Nanobody mutations against a C-type lysozyme inhibitor domain

The target, a C-type lysozyme inhibitor domain-containing protein from a Betaproteobacteria bacterium: MRHFAGFIATLTVSTGLANTNALQRTEAVQSGLYRCHQAAQVMVKSIAPDQSSIVIQFKGKDYLLFAIDTDTGALRYQDPRSGITWIKIPLKSMLLDSRLGRQLANDCRL

The starting binder, a nanobody (VHH): DVQLVESGGGLVQPGGSLRLSCAASGRTVSSYNMGWFRQAPGKAREFVVAINSRGSTKDAVSLEGRFTISRDNAKNTVYLQINSLRPEDTAVYYCASGDELGGYIPEESELYDYWGQGTLVTVSS

A model of the two together, with the target as the first chain:
Amino acid sequence: MRHFAGFIATLTVSTGLANTNALQRTEAVQSGLYRCHQAAQVMVKSIAPDQSSIVIQFKGKDYLLFAIDTDTGALRYQDPRSGITWIKIPLKSMLLDSRLGRQLANDCRL
Amino acid sequence: DVQLVESGGGLVQPGGSLRLSCAASGRTVSSYNMGWFRQAPGKAREFVVAINSRGSTKDAVSLEGRFTISRDNAKNTVYLQINSLRPEDTAVYYCASGDELGGYIPEESELYDYWGQGTLVTVSS
Repeated sequence: MRHFAGFIATLTVSTGLANTNALQRTEAVQSGLYRCHQAAQVMVKSIAPDQSSIVIQFKGKDYLLFAIDTDTGALRYQDPRSGITWIKIPLKSMLLDSRLGRQLANDCRL
Repeated sequence: DVQLVESGGGLVQPGGSLRLSCAASGRTVSSYNMGWFRQAPGKAREFVVAINSRGSTKDAVSLEGRFTISRDNAKNTVYLQINSLRPEDTAVYYCASGDELGGYIPEESELYDYWGQGTLVTVSS
């Protein structure tokens, strides 16, 4: 009998709750100044309380990025107008231009 | 139900060539990033080469062009051609699949969500 239904509502979509997948889940995006390779910098200025969006600054310009589901467990946030995309995996983050398929900032860390 | 099955590994002599195959089911190889990684005993898994849905490829800089990916869409299969084999190429070779990222071809293993069981390539010393 499952008695904790209702407060572990974050069930994996079509699979059991505590999946058998051994892959480590990515932690939520953290705000702050990220230092990247080749002296690039990205500031994560704010994170919506429900984590549906973030605001970043890159090269002096702010972008409002919206969460996009992934199959990999990576966290992905994108501005659909510009294609600016923030991706977080467990050990690093990166900034992409997804319209052009270009990496804008690599290996970004707090 | 995505499955990736590598084949073609074995014992080869230095200077030889080998072609590995990765047969996919549950994903159409022409619609995803498809990549090859390898892991030598006691070492971290490393990126070898990948191809995106547009047919663009990216190979590891350290391997300097000895490794080539191709695909056969009719067979839903990707290939790894390995030329000028060296003893340091001895490793288990893995096929991997991940979401398209607007043409970006990831080297990061965390951006590939399905993996084969691997095929062993041994280059005699």

The site lay across target strands carrying R76, I87, I89, K92, M94, L96, G101 and Q103, bordered by loop residues including D71, T72, S98 and R99. The nanobody met it through CDR3, which held every mutated position unless noted. Numbering is sequential along each chain, without an antibody scheme.

All structures and outcomes were computed by scoring the interfaces of predicted complexes, and none was measured. Each variant was made from the best design so far, called the reference, and compared with it.

1. Y112D was computed to be unfavorable. The tyrosine had only grazed target T72, yet the variant could not be placed with confidence. An added negative charge near target D71 may have been a liability, though no contacts were available to confirm this.

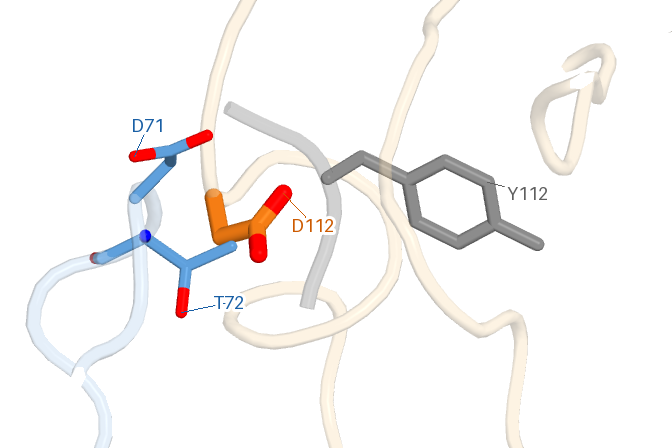
Y112D laid onto the reference pose near target D71 and T72, with the old side chain gray, the new one orange and target residues blue. These views use one predicted model apiece and draw its polar contacts as dashes; some don't hold up in repeat predictions, and the text doesn't count them.

2. Y112E with D113R was inferior by the score. Binder D113 had lain against target D71, acid beside acid, so arginine could in principle have relieved a repulsion. No reliable pose emerged, however, and its effect could not be separated from that of the new acid at 112.

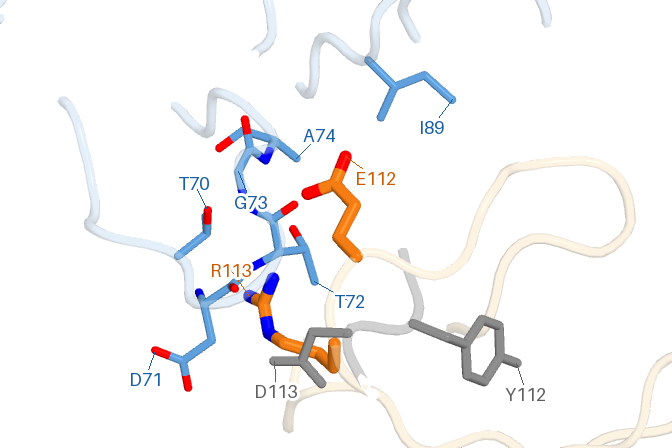
Y112E and D113R laid onto the reference pose, with target D71, T72 and I89.

3. With D99H and Y112Q, predicted binding was reduced. Binder D99 had made no steady target contact and Y112 only a marginal one, so the old contacts did not explain why the placement became uncertain.

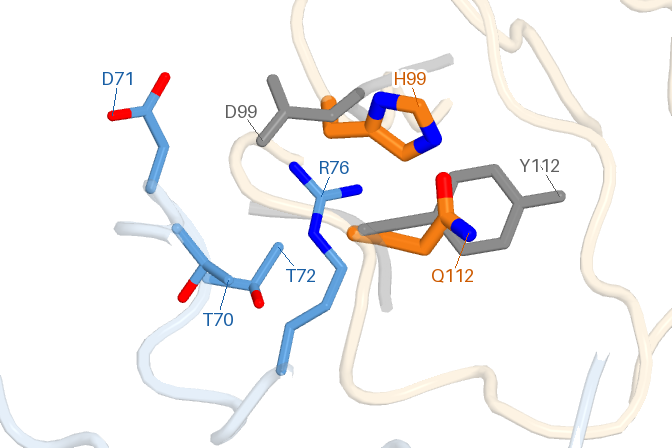
D99H and Y112Q laid onto the reference pose, with target D71, T72 and R76.

4. Y104N was computed to be unfavorable, leaving no dependable pose. The tyrosine had rested against target L96 and Q103 and hydrogen-bonded to Q103. Asparagine can also form hydrogen bonds, but probably lacked the reach and broad ring surface this patch called for.

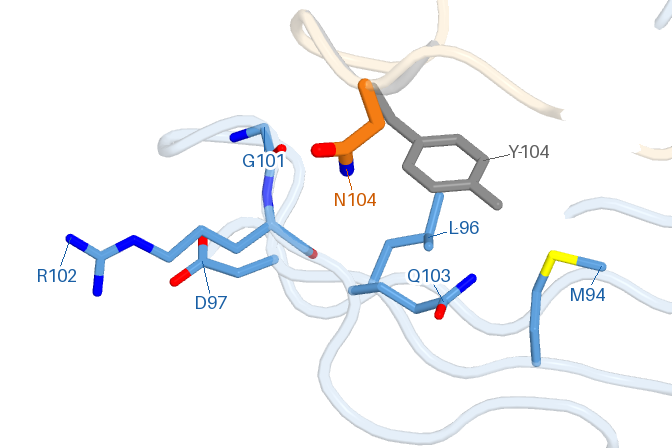
Y104N laid onto the reference pose, with target M94, L96 and Q103.

5. G102H with E110F was inferior by the score, and its placement was unresolved. Binder G102 had formed a backbone-to-backbone hydrogen bond with target G101, while E110 had leaned on target I89. Either added ring might have crowded this close fit.

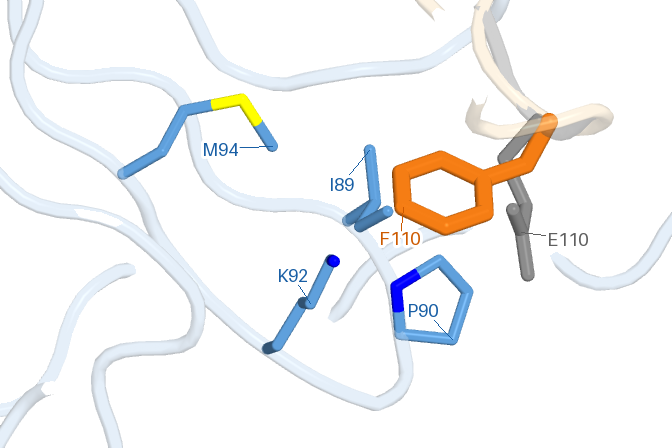
E110F laid onto the reference pose, with target I89, P90 and K92.

6. E108Q with D113N left predicted binding essentially unchanged. Glutamine stayed against target I89 and M94 but lacked the glutamate's salt bridge to target K92. Asparagine replaced a like-charge encounter with a hydrogen bond to target D71 and also touched T72. A loss and a gain may have cancelled, and the reference stayed.

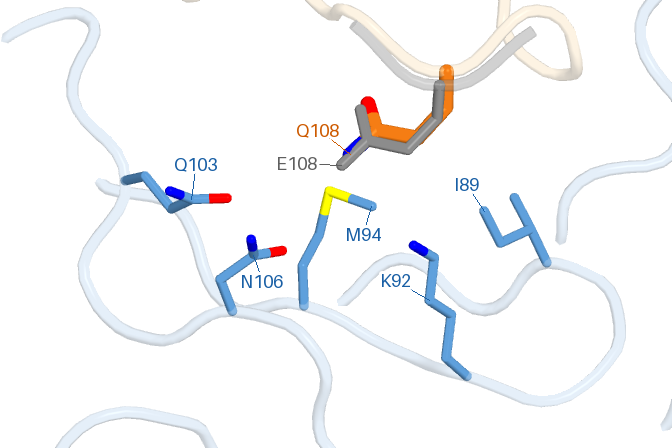
E108Q with target I89, K92 and M94.

7. For Y104D with D113E, predicted binding was reduced, and no trustworthy pose was found. The pair removed the ring that had covered target L96 and kept a negative charge at the position facing target D71. Damage at 104 would fit variant 4, but was not isolated here.

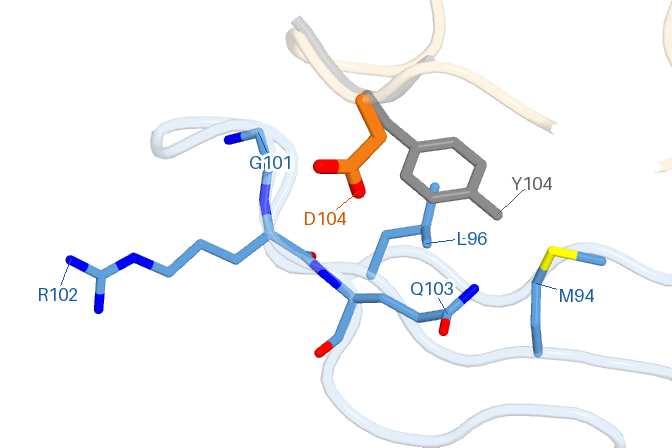
Y104D laid onto the reference pose, with target M94, L96 and Q103.

8. D99N was computed to be unfavorable. Exchanging an acid for its amide barely alters shape, and this aspartate had no steady target partner, yet the pose became uncertain. It may have helped organize CDR3, something interface contacts would not reveal.

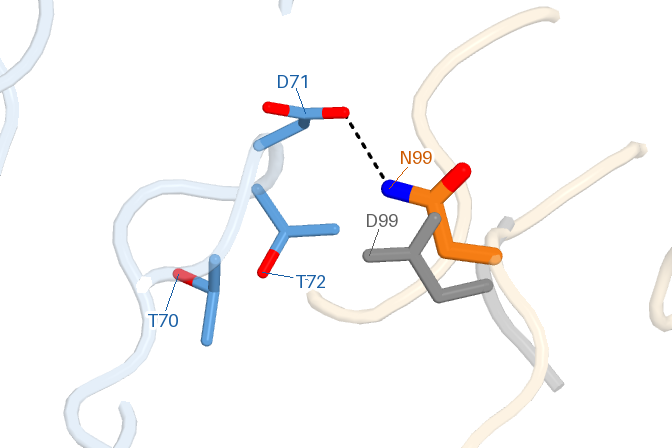
D99N with target T70, D71 and T72.

9. N33V, in CDR1, with D113K was superior by the score and became the reference. Binder position 33 made no steady target contact before or after. At 113, lysine turned the like-charge pairing with target D71 into a salt bridge. That was the more visible explanation, although neither mutation was tested alone.

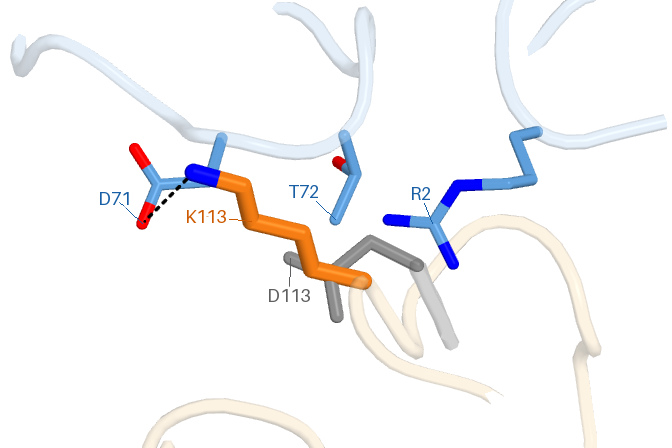
D113K with target R2, D71 and T72.

10. Y112I was about neutral by the score and was not kept. The faint touch on target T72 disappeared, as did a backbone hydrogen bond from binder E110 to T72. Set beside variant 1, this suggested that position 112 tolerated a hydrophobic replacement better than an acid, although the references differed.

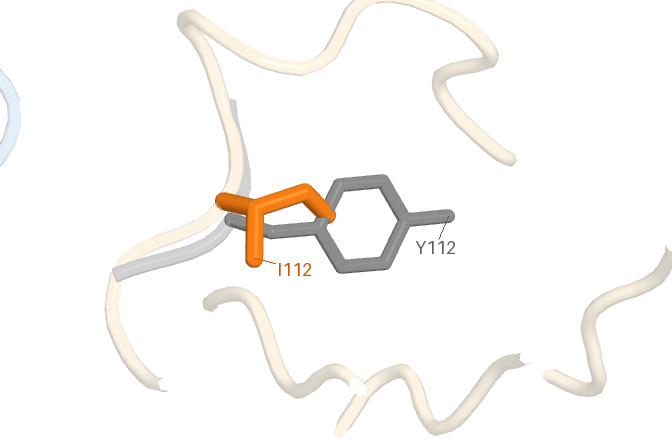
Y112I, with the old binder laid onto the new pose and no target residue close enough to draw.

11. With I105V, predicted binding was improved, and the mutation was carried forward. Neither side chain made steady contact with the target, and the backbone hydrogen bond between binder G102 and target G101 was lost. The contacts did not account for the gain, which may have come from the loop settling differently.

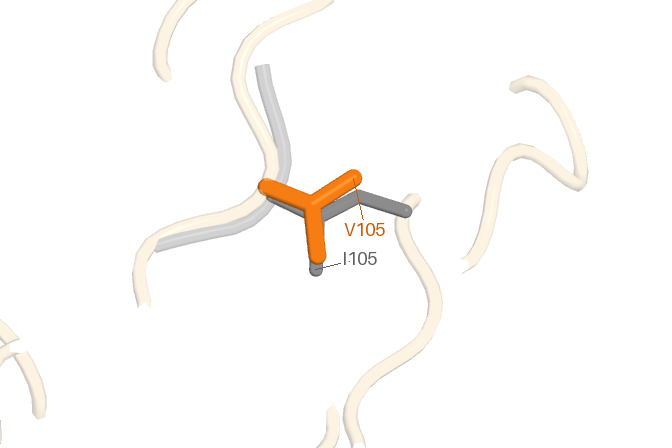
I105V, with no target residue close enough to draw.

12. G102F was computed to be unfavorable. Phenylalanine lay against target S98, which glycine had only brushed, and binder E110 gained contact with target P90. Extra contact was therefore not enough. Glycine allows backbone angles that other residues resist, and the loop may have needed that freedom.

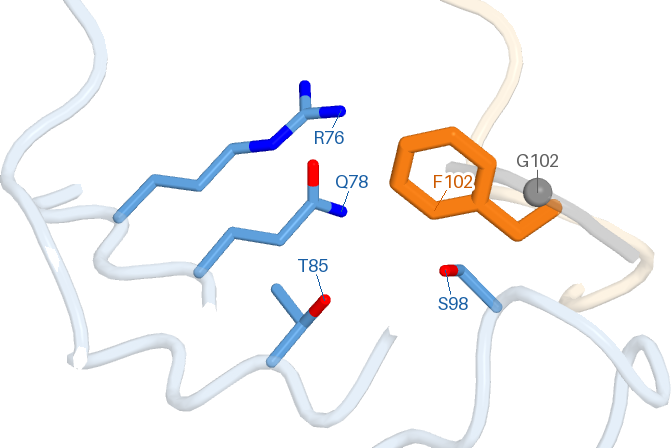
G102F with target R76, Q78, T85 and S98.

13. L101Y was far superior by the score and became the reference. Leucine had touched target I87, whereas tyrosine reached both I87 and R76. An aromatic ring suits such a pair, offering a nonpolar surface to isoleucine and a flat face to arginine. Elsewhere, binder Y104 gained contact with target G101, and binder E108 a hydrogen bond to target Q103. These gains apparently outweighed the loss of binder K113's salt bridge and of packing by binder E108 and L111 against target K92 and I89, respectively.

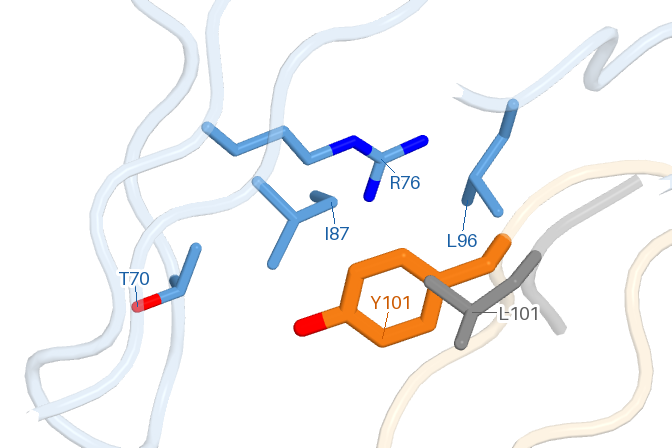
L101Y with target T70, R76, I87 and L96.

14. With Y101T and E108Y, predicted binding was greatly reduced. Threonine kept contact with target R76 but not I87. The new tyrosine lay against target I89, K92 and M94, without the glutamate's salt bridge to K92 or hydrogen bond to Q103. Both positions lost interactions, so this variant could not apportion the cost.

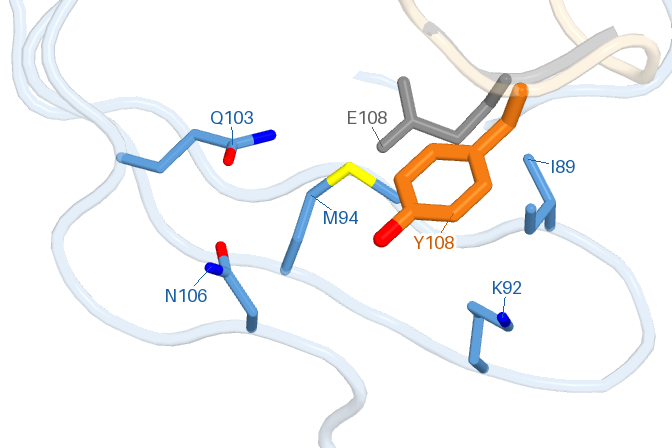
E108Y with target I89, K92, M94 and Q103.

15. Y101T alone was computed to be strongly unfavorable. The short side chain merely skimmed target R76 and S98 and no longer reached I87, while binder Y104 lost contact with target G101. This mutation thus sufficed for a large decline, leaving the separate effect of E108Y unknown.

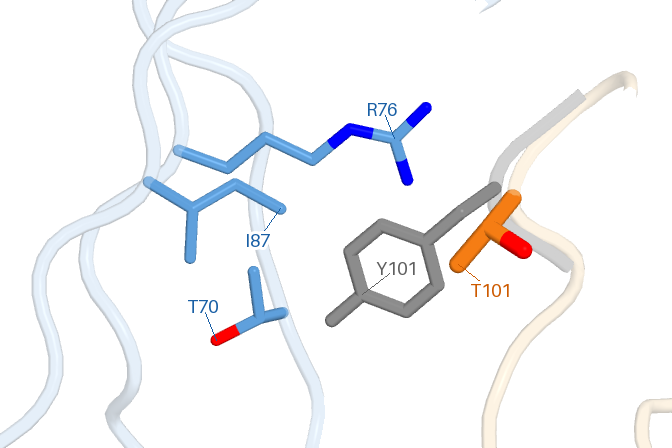
Y101T with target T70, R76 and I87.

16. G103Y left predicted binding about the same and was not adopted. The backbone hydrogen bond to target S98 survived, and the ring added contact with target R99. Position 103 seemed to contribute through its main chain, with room for a side chain but little reward for this one.

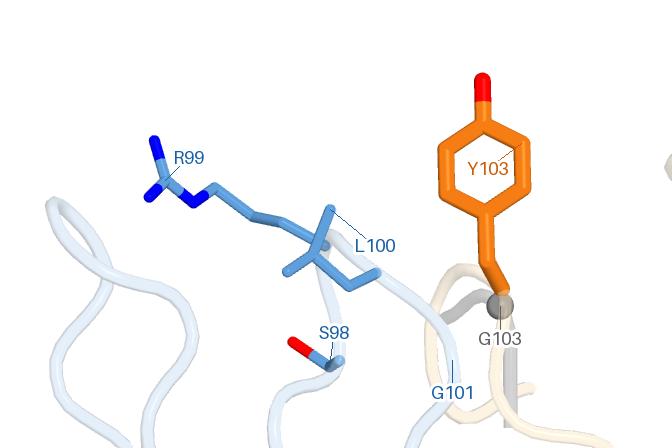
G103Y with target S98, R99 and L100.

17. D99F was far inferior by the score. In this reference the aspartate sat against target D71, so phenylalanine kept a contact while removing a like charge. However, the pose shifted. Hydrogen bonds from binder G103 to target S98 and binder E108 to target Q103 were lost, and new packing on target I89, K92 and M94 did not compensate. As in variant 8, a role for the aspartate in shaping the loop was plausible.

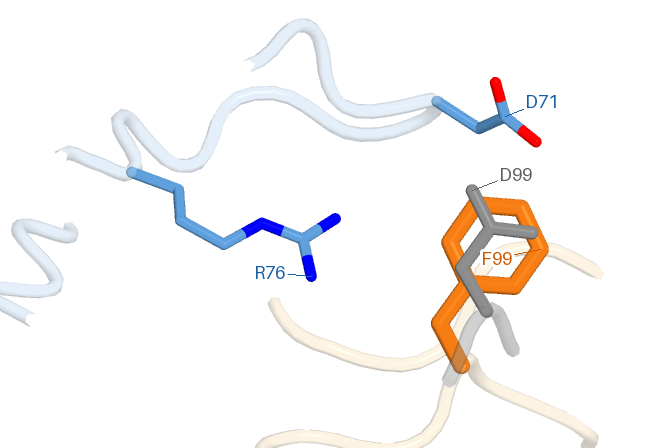
D99F with target D71 and R76.

The best design was variant 13, carrying N33V, L101Y, I105V and D113K. It was far superior to the start by the score, and its interface was predicted with confidence.

Its sequence: DVQLVESGGGLVQPGGSLRLSCAASGRTVSSYVMGWFRQAPGKAREFVVAINSRGSTKDAVSLEGRFTISRDNAKNTVYLQINSLRPEDTAVYYCASGDEYGGYVPEESELYKYWGQGTLVTVSS

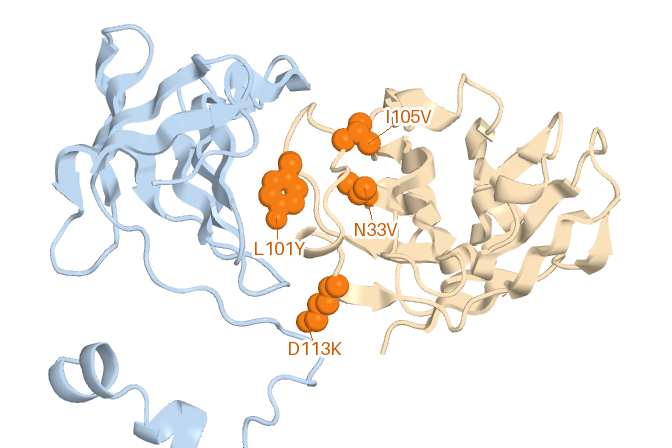
The final complex, with the target pale blue, the binder pale orange and side chains that differ from the start as orange spheres.

The predictions favored a CDR3 anchored by tyrosines, with binder Y101 spanning target R76 and I87, and binder Y104 covering target L96 and G101 while hydrogen-bonding to Q103. Glutamate suited binder position 108, lying across target I89 and M94 and pairing with K92, although its charge was not shown to be essential. Backbone hydrogen bonds from binder E100, G103 and E110 to target R76, S98 and T72, respectively, secured the loop. Lysine at binder 113 suited target D71, with the caveat that it arrived alongside N33V and its salt bridge did not last.

Away from the main contacts, the predictions favored valine at binder 105, glycine at 102 and aspartate at 99, despite the neighboring target acid. They argued against short polar residues at binder 101 or 104, an acid at 112, and bulk at 102, even where it added contact.